# Fitting an antibody to a charged helical surface

The site on this bacterial nucleotidyltransferase substrate binding protein posed a mixed chemical problem. Its helices and loops set acidic and basic side chains among hydrophobic ones, so an antibody had to cover nonpolar surface while accommodating charges of both signs.

Target sequence: MEYDLYRSAVIKEFEIILEQSGKLLKKILLPYFHSKKAVDRLVFKDIFRYAGQHGLLNIEEVERWLNYRDNRNITAHDYGFDLAEHTIPLIPLFIEDVNKLIMVINNESQG

Starting antibody Fv: VH: EVKLHQSGAELVNPGASVKISCKAPGYNIKYHGMEWVKQRPGHGLEWIGEIWPYYGSTNYNEKFKDKATFTADTSSNTAYMQLSSLTSDDSAVYYCAKAALEYWGQGTTVTVSS VL: DIELTQSPSSMYASLGERVTITCKASQDIDGMLNWFQQKPGKSPKTLIYHTSMLQDGVPSRFSGSGSGQDYSLIISSLEFEDMGIYYCLQSSKYPKTFGGGTKLELK

Co-folded model of the target and the binder:
């Protein structure tokens, strides 16, 4: 019971942080597009691909962020224990990737 | 404007090493990667690899893993590539470029005497 | 490694002509393809990134298209300063790889 509650809370936080990461990157990418509407229409994977093309993320980071999205979609549709078990082992690496992304975003905002 | 400034031409003996510098005024190399490319007549452009100073990571093309070593000095905003055990096949123009090959340096010609 | 095959390897074209250069990848690269121009004695210059996005300062007569394995660079009306060698690059998988180049010369 208590372990299941903590696991569910961790999955929920993963999903929230993942979505917020995409939103923050969209703001950084806005100057490269002719309109806000064009940026707003970018799907999650394209946000991270464009970040890679502007030298904000390397190839492995882009692939990890795309994989986080794919794993989130599985978890959101099926809250079974087997699918959630794929997400929890990723959390330590995901936290590292989020911290790196925040540092990159802060550098772009100041410069 | 992003401009990358590479060190000057090198004439070296076989078996020696050379260290090419790439200064990147205009952006902070700590938070963006630096890429290295080789150009030899008849062989086109070859990607050597990249360094990402914030992450402390490097990615080498397998062809060059025993030839090239990347370092960066974030305090001077300068990336370096060292080429070791030079042979005539290492005679080429070497470029640095901001990650995703967005902006290129002017090139450094390395000539290994025969 | 992902192989990029550029076509043609060289060509002659007249001023004002529409020029098309192709780049075929050995596998799907998800639009992670860039185009570069290199003039004699100069370093490469980025023209297009991510298939179709024009790099800042590049004239609008340059465009790119494609998906999957098949990509094209188009110059809508050739100008004298467009002479040089054009390269494609994929950045979908390590190692990053270049096409063999296309030399563009005036007739």
């Amino acid at each position: 019971m208590e372990y299941d509650l903590y696991r569910s809370a961790v999955i929920k936080e993963f999903e929230i942080i993942l979505e917020q990461s995409g939103k923050l990157l969209k703001k950084i990418l806005l100057p490269y597009f002719h309109s806000k509407k064009a940026v707003d229409r970018l799907v999650f994977k394209d946000i991270f691909r464009y970040a890679g093309q502007h030298g904000l993320l390397n190839i492995e980071e882009v692939e990890r962020w795309l994989n986080y999205r794919d794993n989130r979609n599985i978890t959101a549709h099926d809250y079974g224990f087997d699918l959630a078990e794929h997400t929890i082992p990723l959390i330590p690496l995901f936290i590292e990737d989020v911290n790196k992304l925040i540092m990159v975003i802060n550098n772009e905002s100041q410069g | 404007e992003v401009k990358l400034h590479q060190s000057g031409a090198e004439l070296v003996n076989p078996g020696a090493s050379v260290k090419i510098s790439c200064k990147a005024p205009g952006y902070n190399i700590k938070y963006h990667g630096m890429e290295w490319v080789k150009q030899r007549p008849g062989h086109g452009l070859e990607w050597i690899g990249e360094i990402w100073p914030y992450y402390g990571s490097t990615n080498y093309n397998e062809k060059f893993k025993d030839k090239a070593t990347f370092t960066a000095d974030t305090s001077s905003n300068t990336a370096y590539m060292q080429l070791s055990s030079l042979t005539s096949d290492d005679s080429a123009v070497y470029y640095c470029a901001k990650a995703a090959l967005e902006y290129w340096g002017q090139g450094t010609t390395v000539t290994v005497s025969s | 490694d992902i192989e990029l095959t550029q076509s043609p390897s060289s060509m002659y074209a007249s001023l004002g002509e529409r020029v098309t250069i192709t780049c075929k990848a050995s596998q799907d690269i998800d639009g992670m393809l860039n185009w570069f121009q290199q003039k004699p004695g100069k370093s490469p210059k980025t023209l297009i990134y991510h298939t179709s996005m024009l790099q800042d300062g590049v004239p609008s007569r340059f465009s790119g298209s494609g998906s999957g394995q098949d990509y094209s660079l188009i110059i809508s009306s050739l100008e004298f300063e467009d002479m040089g060698i054009y390269y494609c690059l994929q950045s979908s998988k390590y190692p990053k790889t270049f096409g063999g180049g296309t030399k563009l010369e005036l007739k």

Every structure and binding outcome here came from computation, not experiment. Residues are numbered sequentially along each chain, without an antibody numbering scheme. Each trial was compared with the baseline, the best design up to that point.

## Trial 1

Phenylalanine in place of light-chain His50 came out ahead in the prediction and was kept. Histidine had lain against target Arg49, Tyr50 and Gln53, with a backbone hydrogen bond to Gln53. Phenylalanine lost that bond but retained the packing and reached target Asp46, suggesting that a nonpolar ring suited this patch.

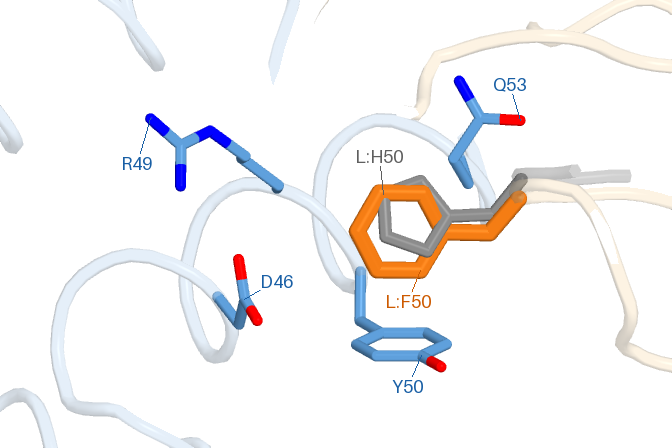
Phenylalanine (orange) in place of light-chain His50 (gray), with target Asp46, Arg49, Tyr50 and Gln53 (blue). Here and below, any dashes link polar atoms that lie close in one sampled model; the text counts only contacts that most of the models share.

## Trial 2

With tyrosine in place of heavy-chain Asn59, the antibody was predicted to bind more tightly and became the baseline. Asparagine had only grazed target Asn58 and Glu60. Tyrosine packed against both and hydrogen-bonded to Glu60, so its longer reach probably helped.

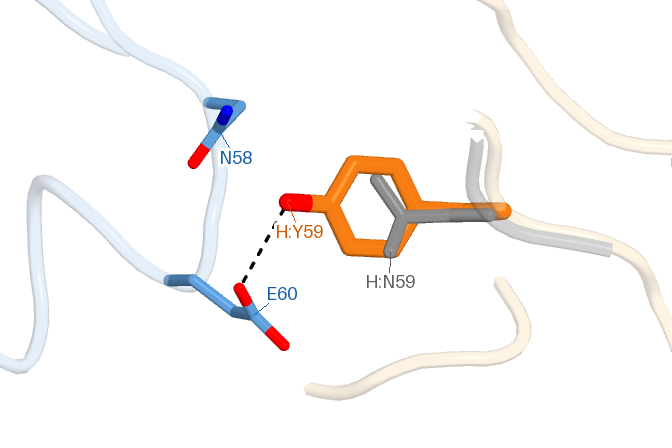
Tyrosine in place of heavy-chain Asn59, with target Asn58 and Glu60.

## Trial 3

Arginine in place of light-chain Asp30 left the prediction about level and was not adopted. Aspartate had rested against target Arg49. Arginine formed a salt bridge with target Glu63 but brought positive charge near Arg49, and light-chain Lys93 lost its own bridge to Glu63. These effects may have cancelled.

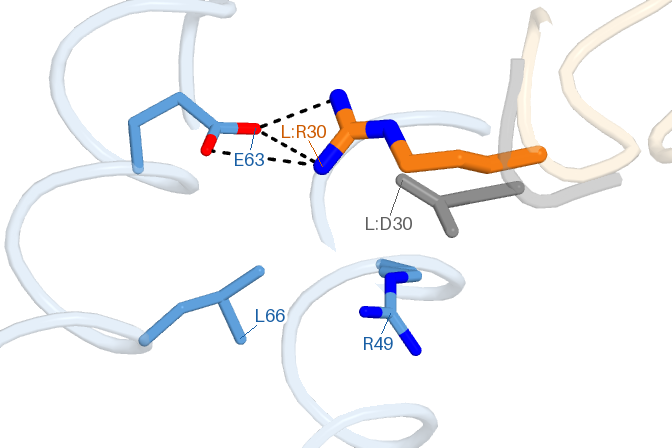
Arginine in place of light-chain Asp30, with target Arg49, Glu63 and Leu66.

## Trial 4

Proline in place of light-chain Lys93 came out behind in the prediction. The salt bridge to target Glu63 vanished, the antibody shifted, and heavy-chain His32 lost its hydrogen bonds to target Gly55 and Glu108. Proline's restricted backbone may have disturbed the fit well beyond its own loop.

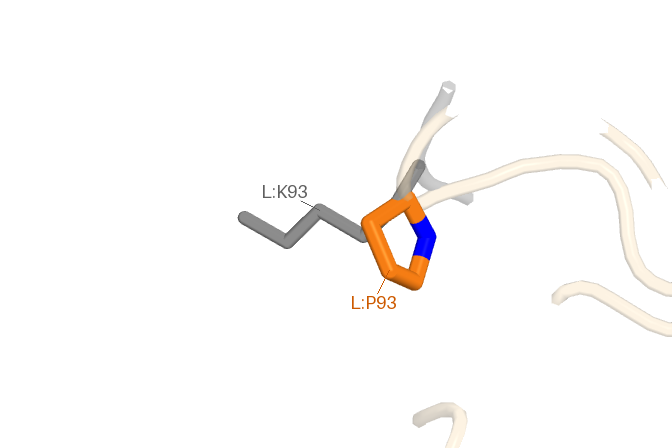
Proline in place of light-chain Lys93, with the old antibody superimposed on the new pose.

## Trial 5

This trial combined aspartate in place of heavy-chain Asn28, glutamate in place of heavy-chain Lys30, and arginine in place of both heavy-chain His32 and light-chain Asp30. Predicted binding tightened, and all four were carried forward.

Histidine had hydrogen-bonded to target Glu108 and the Gly55 backbone. Heavy-chain Arg32 formed a salt bridge with Glu108, bonded to the target backbone at His54 and Gly55, and lay against Leu56 and Val104, using both its charged tip and its long stem.

Heavy-chain Asp28 turned a glancing contact with target Asn107 into a hydrogen bond, while heavy-chain position 30 still made no lasting contact. Light-chain Arg30 again bridged to target Glu63. No single replacement could be credited.

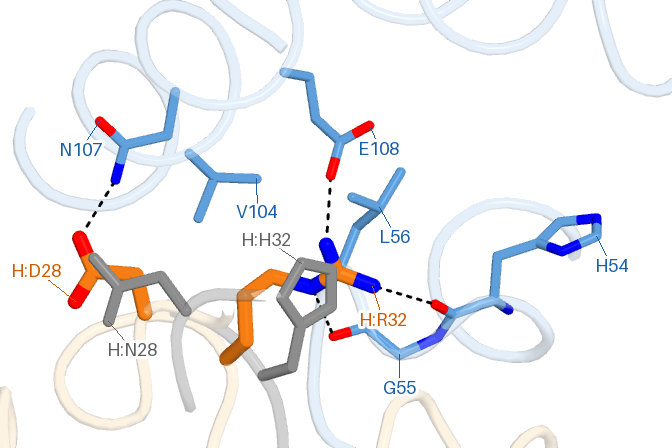
Arginine in place of heavy-chain His32 and aspartate in place of heavy-chain Asn28, with target His54, Gly55, Asn107 and Glu108.

## Trial 6

Aspartate in place of heavy-chain Tyr55 weakened predicted binding. Tyrosine had hydrogen-bonded to target Glu61 and Asp97 and packed against Glu61, Glu96 and Lys100. Aspartate held none of these contacts, and the acidic neighborhood plausibly repelled it.

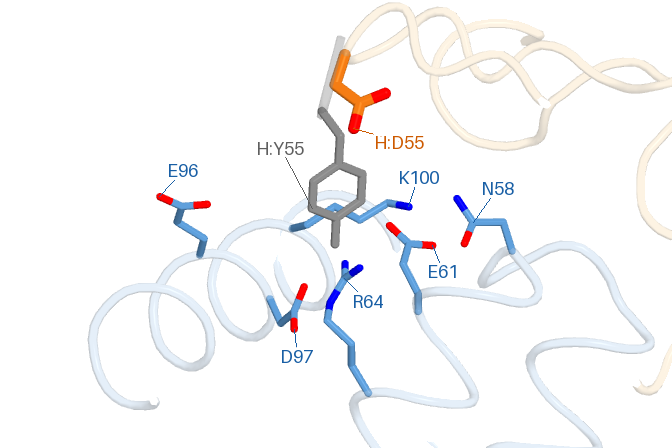
Aspartate in place of heavy-chain Tyr55, with target Glu61, Glu96, Asp97 and Lys100.

## Trial 7

Leucine in place of heavy-chain Tyr31 made little difference to the prediction, so tyrosine stayed. Leucine preserved the backbone hydrogen bond to target Lys100 and the contact with Met103, and added Val104, although some hydrogen bonds elsewhere disappeared. A ring seemed dispensable here.

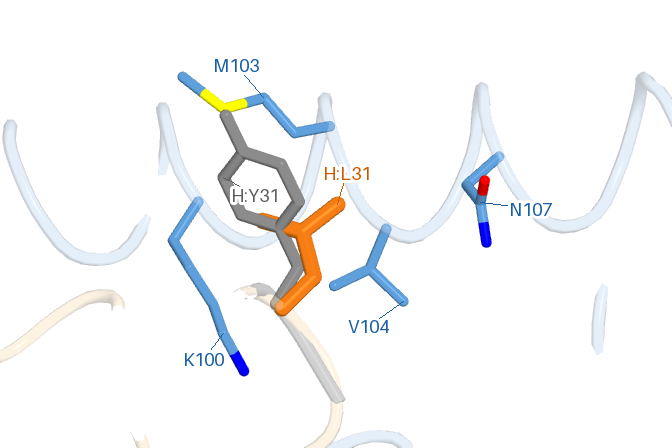
Leucine in place of heavy-chain Tyr31, with target Lys100, Met103 and Val104.

## Trial 8

Methionine in place of light-chain Ser92 roughly matched the baseline and was set aside. Both residues merely brushed target Ile59. Light-chain Arg30 lost its salt bridge to target Glu63 at no evident cost.

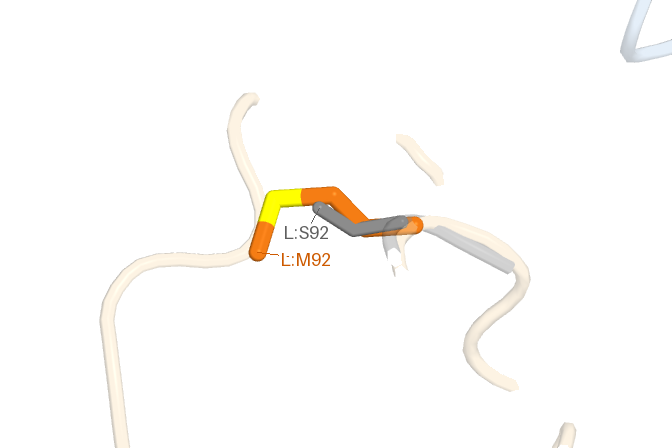
Methionine in place of light-chain Ser92.

## Trial 9

The prediction hardly moved with asparagine in place of light-chain Tyr49, and the baseline stood. This framework tyrosine had hydrogen-bonded to target His54 and the Tyr32 backbone. Asparagine still touched His54 but bonded to the target's Gln53 backbone instead, apparently an even trade.

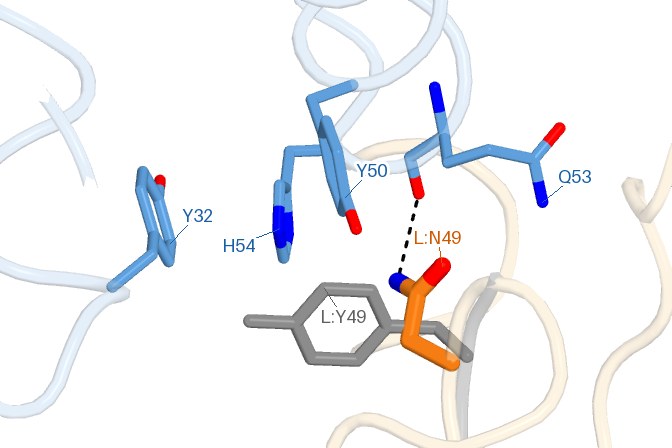
Asparagine in place of light-chain Tyr49, with target Tyr32, Gln53 and His54.

## Trial 10

Asparagine in place of heavy-chain Tyr55 came out about even and was not kept. Like aspartate, it gave up all of tyrosine's contacts, but this time heavy-chain Tyr54 picked up a hydrogen bond to target Glu61. That compensation, or the absence of negative charge, may explain why asparagine was tolerated.

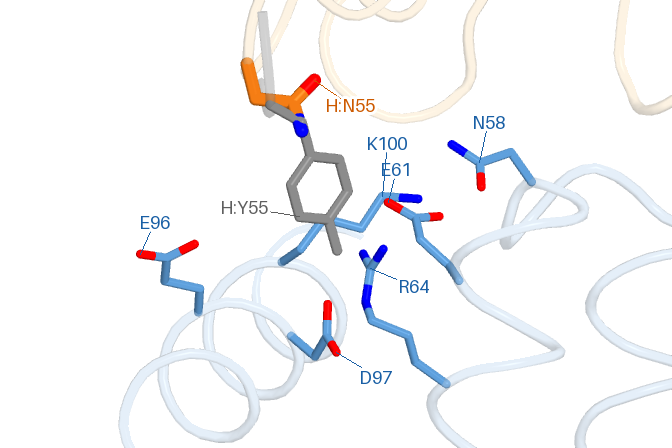
Asparagine in place of heavy-chain Tyr55, with target Glu61, Glu96, Asp97 and Lys100.

## Trial 11

Leucine in place of light-chain Lys93 left predicted binding much the same, and lysine remained. In this baseline, lysine no longer bridged to target Glu63 and only skimmed Ile59, as did leucine. There was apparently little to lose.

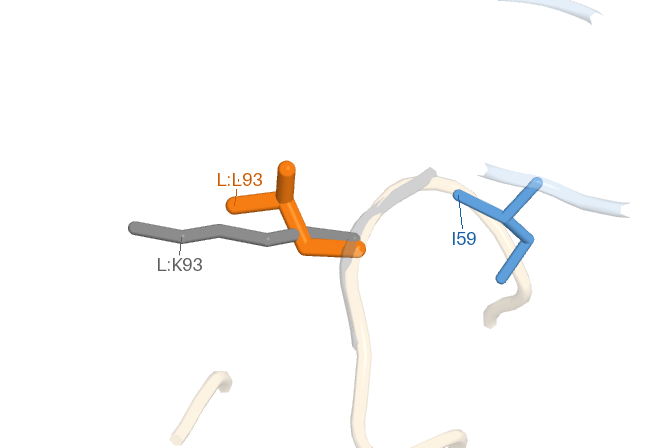
Leucine in place of light-chain Lys93, with target Ile59.

## Trial 12

Serine in place of heavy-chain Ala99 produced a near tie, leaving the baseline intact. Both residues sat at the fringe of target Gln53, His54 and Gly55, and the added hydroxyl found no partner there.

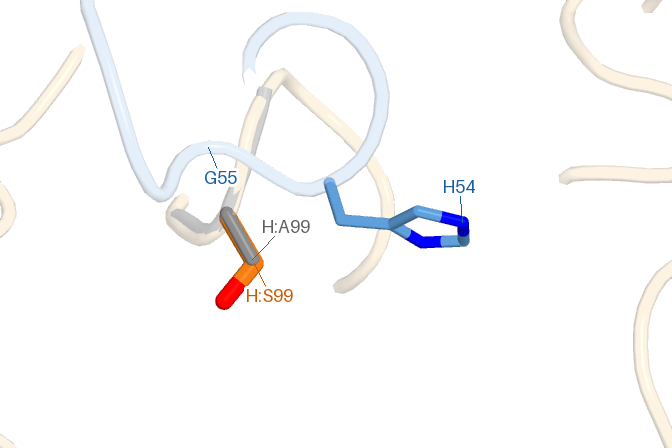
Serine in place of heavy-chain Ala99, with target His54 and Gly55.

## Trial 13

The heavy chain received glutamine in place of Arg32, arginine in place of Glu50 and phenylalanine in place of Tyr54, alongside lysine in place of light-chain Ser91. The variant came out far behind in the prediction.

The replaced side chains had provided a salt bridge to target Glu108 and hydrogen bonds to partners including target Glu96 and Gln53. The variant could not be placed reliably on the target, so its contacts could not explain the loss.

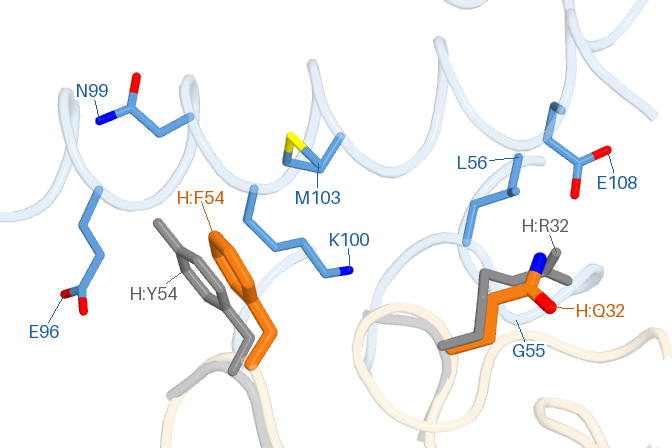
Glutamine in place of heavy-chain Arg32 and phenylalanine in place of heavy-chain Tyr54, overlaid on the baseline pose, with target Gly55, Glu96, Lys100 and Glu108.

## Trial 14

Glutamine in place of light-chain Asn34 accompanied three heavy-chain replacements: phenylalanine in place of Tyr31, glycine in place of Glu50 and aspartate in place of Tyr59. This design was predicted to bind far more weakly.

No dependable arrangement of the complex emerged. Aspartate may have repelled target Glu60, formerly tyrosine's hydrogen-bond partner. Heavy-chain Glu50, only marginally in contact with target Asn58, changed in this trial and the previous one, but its role was not isolated.

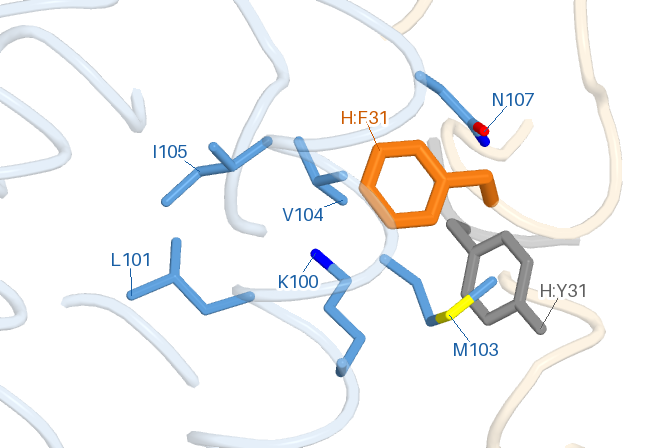
Phenylalanine in place of heavy-chain Tyr31, overlaid on the baseline pose, with target Lys100, Met103, Val104 and Asn107.

## Trial 15

With valine in place of light-chain Phe50, the prediction held roughly steady, and phenylalanine stayed. Valine lost contact with target Arg49 but still covered Tyr50 and Gln53. Nonpolar character may therefore have mattered more than the ring itself.

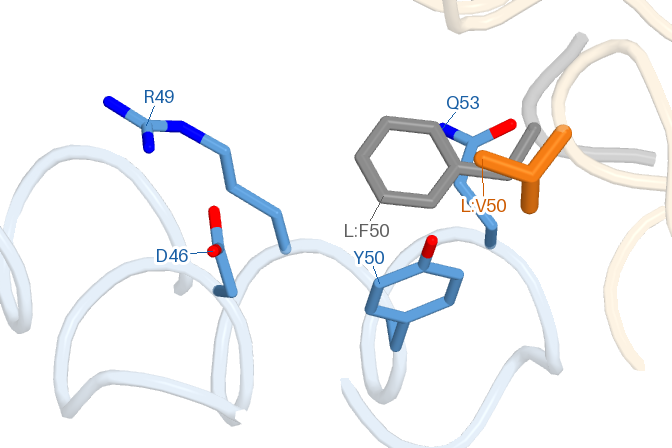
Valine in place of light-chain Phe50, with target Arg49, Tyr50 and Gln53.

## Trial 16

Glutamine in place of heavy-chain Tyr54 fell behind in the prediction. Tyrosine had lain against target Glu96 and Lys100 and bonded to the Glu96 backbone. Glutamine scarcely reached Lys100 and Met103, and heavy-chain Asp28, Tyr31 and Arg32 lost hydrogen bonds. A flexible amide probably could not supply the ring's broad support.

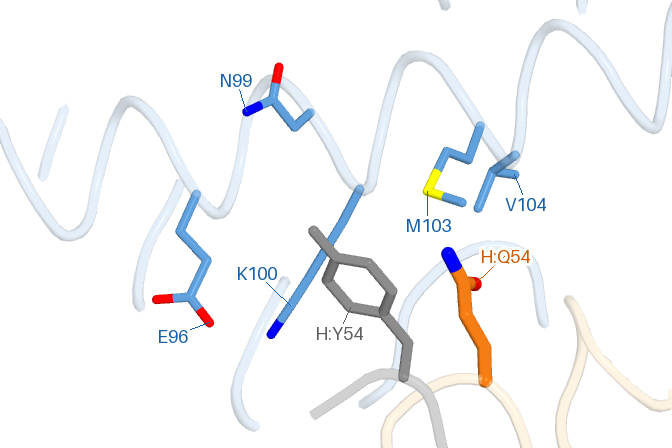
Glutamine in place of heavy-chain Tyr54, with target Glu96, Lys100 and Met103.

## Trial 17

Isoleucine in place of heavy-chain Tyr31 and tryptophan in place of heavy-chain Tyr55 were combined with serine in place of light-chain Asn34 and leucine in place of light-chain Tyr94. Weaker binding was predicted.

Isoleucine and tryptophan retained most of their predecessors' contacts, and serine remained peripheral. Leucine lost tyrosine's hydrogen bond to the target's Ile59 backbone and its contact with Glu60. That may have contributed, but hydrogen bonds to target Asp97 and Asn107 also disappeared, leaving the cause unresolved.

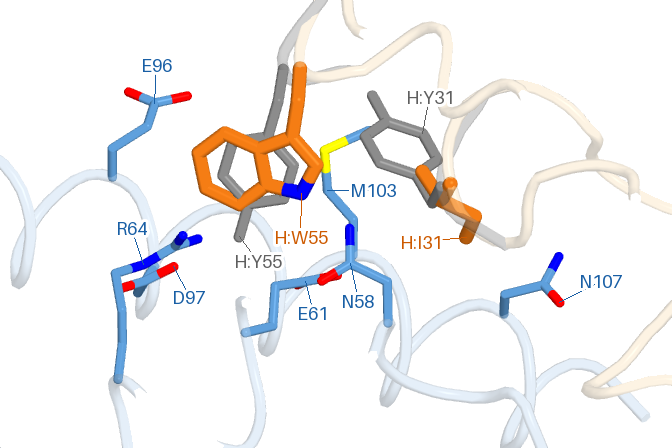
Tryptophan in place of heavy-chain Tyr55 and isoleucine in place of heavy-chain Tyr31, with target Glu61, Glu96, Asp97, Met103 and Asn107.

## Trial 18

Phenylalanine in place of heavy-chain Tyr31 came out about level and was not adopted. The backbone bond to target Lys100 and the packing against Met103 both survived. The hydroxyl thus seemed unnecessary, and this replacement alone did not account for trial 14.

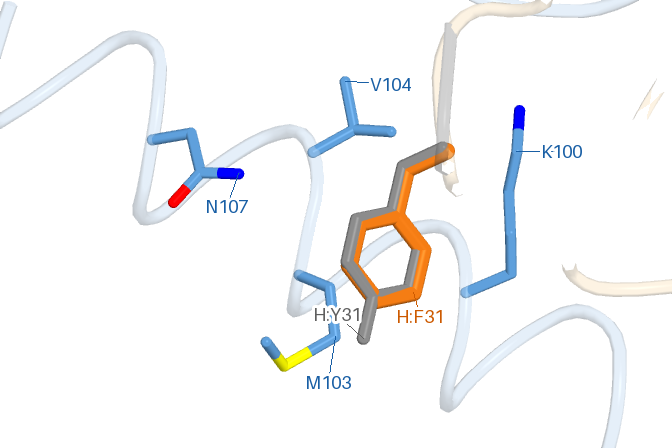
Phenylalanine in place of heavy-chain Tyr31, with target Lys100, Met103, Val104 and Asn107.

## The resulting design

The best design was that of trial 5, far ahead of the start in the prediction. It carried heavy-chain Asp28, Glu30, Arg32 and Tyr59, with light-chain Arg30 and Phe50.

Final sequence: VH: EVKLHQSGAELVNPGASVKISCKAPGYDIEYRGMEWVKQRPGHGLEWIGEIWPYYGSTYYNEKFKDKATFTADTSSNTAYMQLSSLTSDDSAVYYCAKAALEYWGQGTTVTVSS VL: DIELTQSPSSMYASLGERVTITCKASQDIRGMLNWFQQKPGKSPKTLIYFTSMLQDGVPSRFSGSGSGQDYSLIISSLEFEDMGIYYCLQSSKYPKTFGGGTKLELK

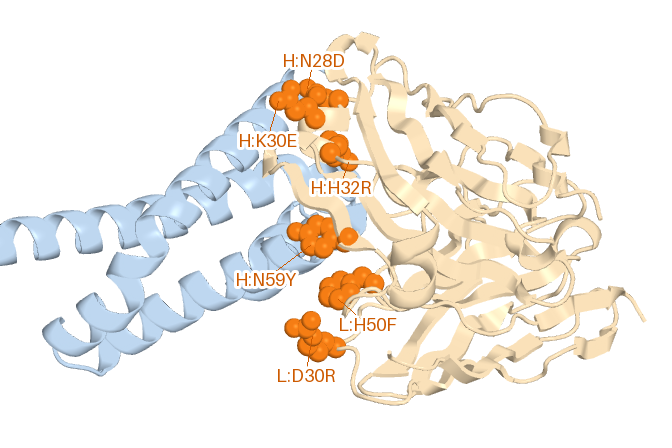
The final complex, with the target pale blue, the antibody pale orange and side chains that differ from the start as orange spheres.

## What this target wants from a binder

The predictions most directly favored a nonpolar residue at light-chain position 50, against target Tyr50 and Gln53, and tyrosines at heavy-chain positions 59 and 54, facing target Glu60 and the Glu96–Lys100 patch respectively. Heavy-chain Arg32, spanning target Glu108 and the backbone around Gly55, was favored as part of a group. Heavy-chain Trp52 and light-chain Ser91 and Tyr94 also supported the modelled interface, though none was tested alone.

Heavy-chain position 31 accepted tyrosine, leucine or phenylalanine against target Met103, and heavy-chain position 55 accepted uncharged tyrosine or asparagine. The predictions disfavored aspartate at that acid-facing position, glutamine at heavy-chain position 54, proline at light-chain position 93, and the combinations that stripped out established polar contacts.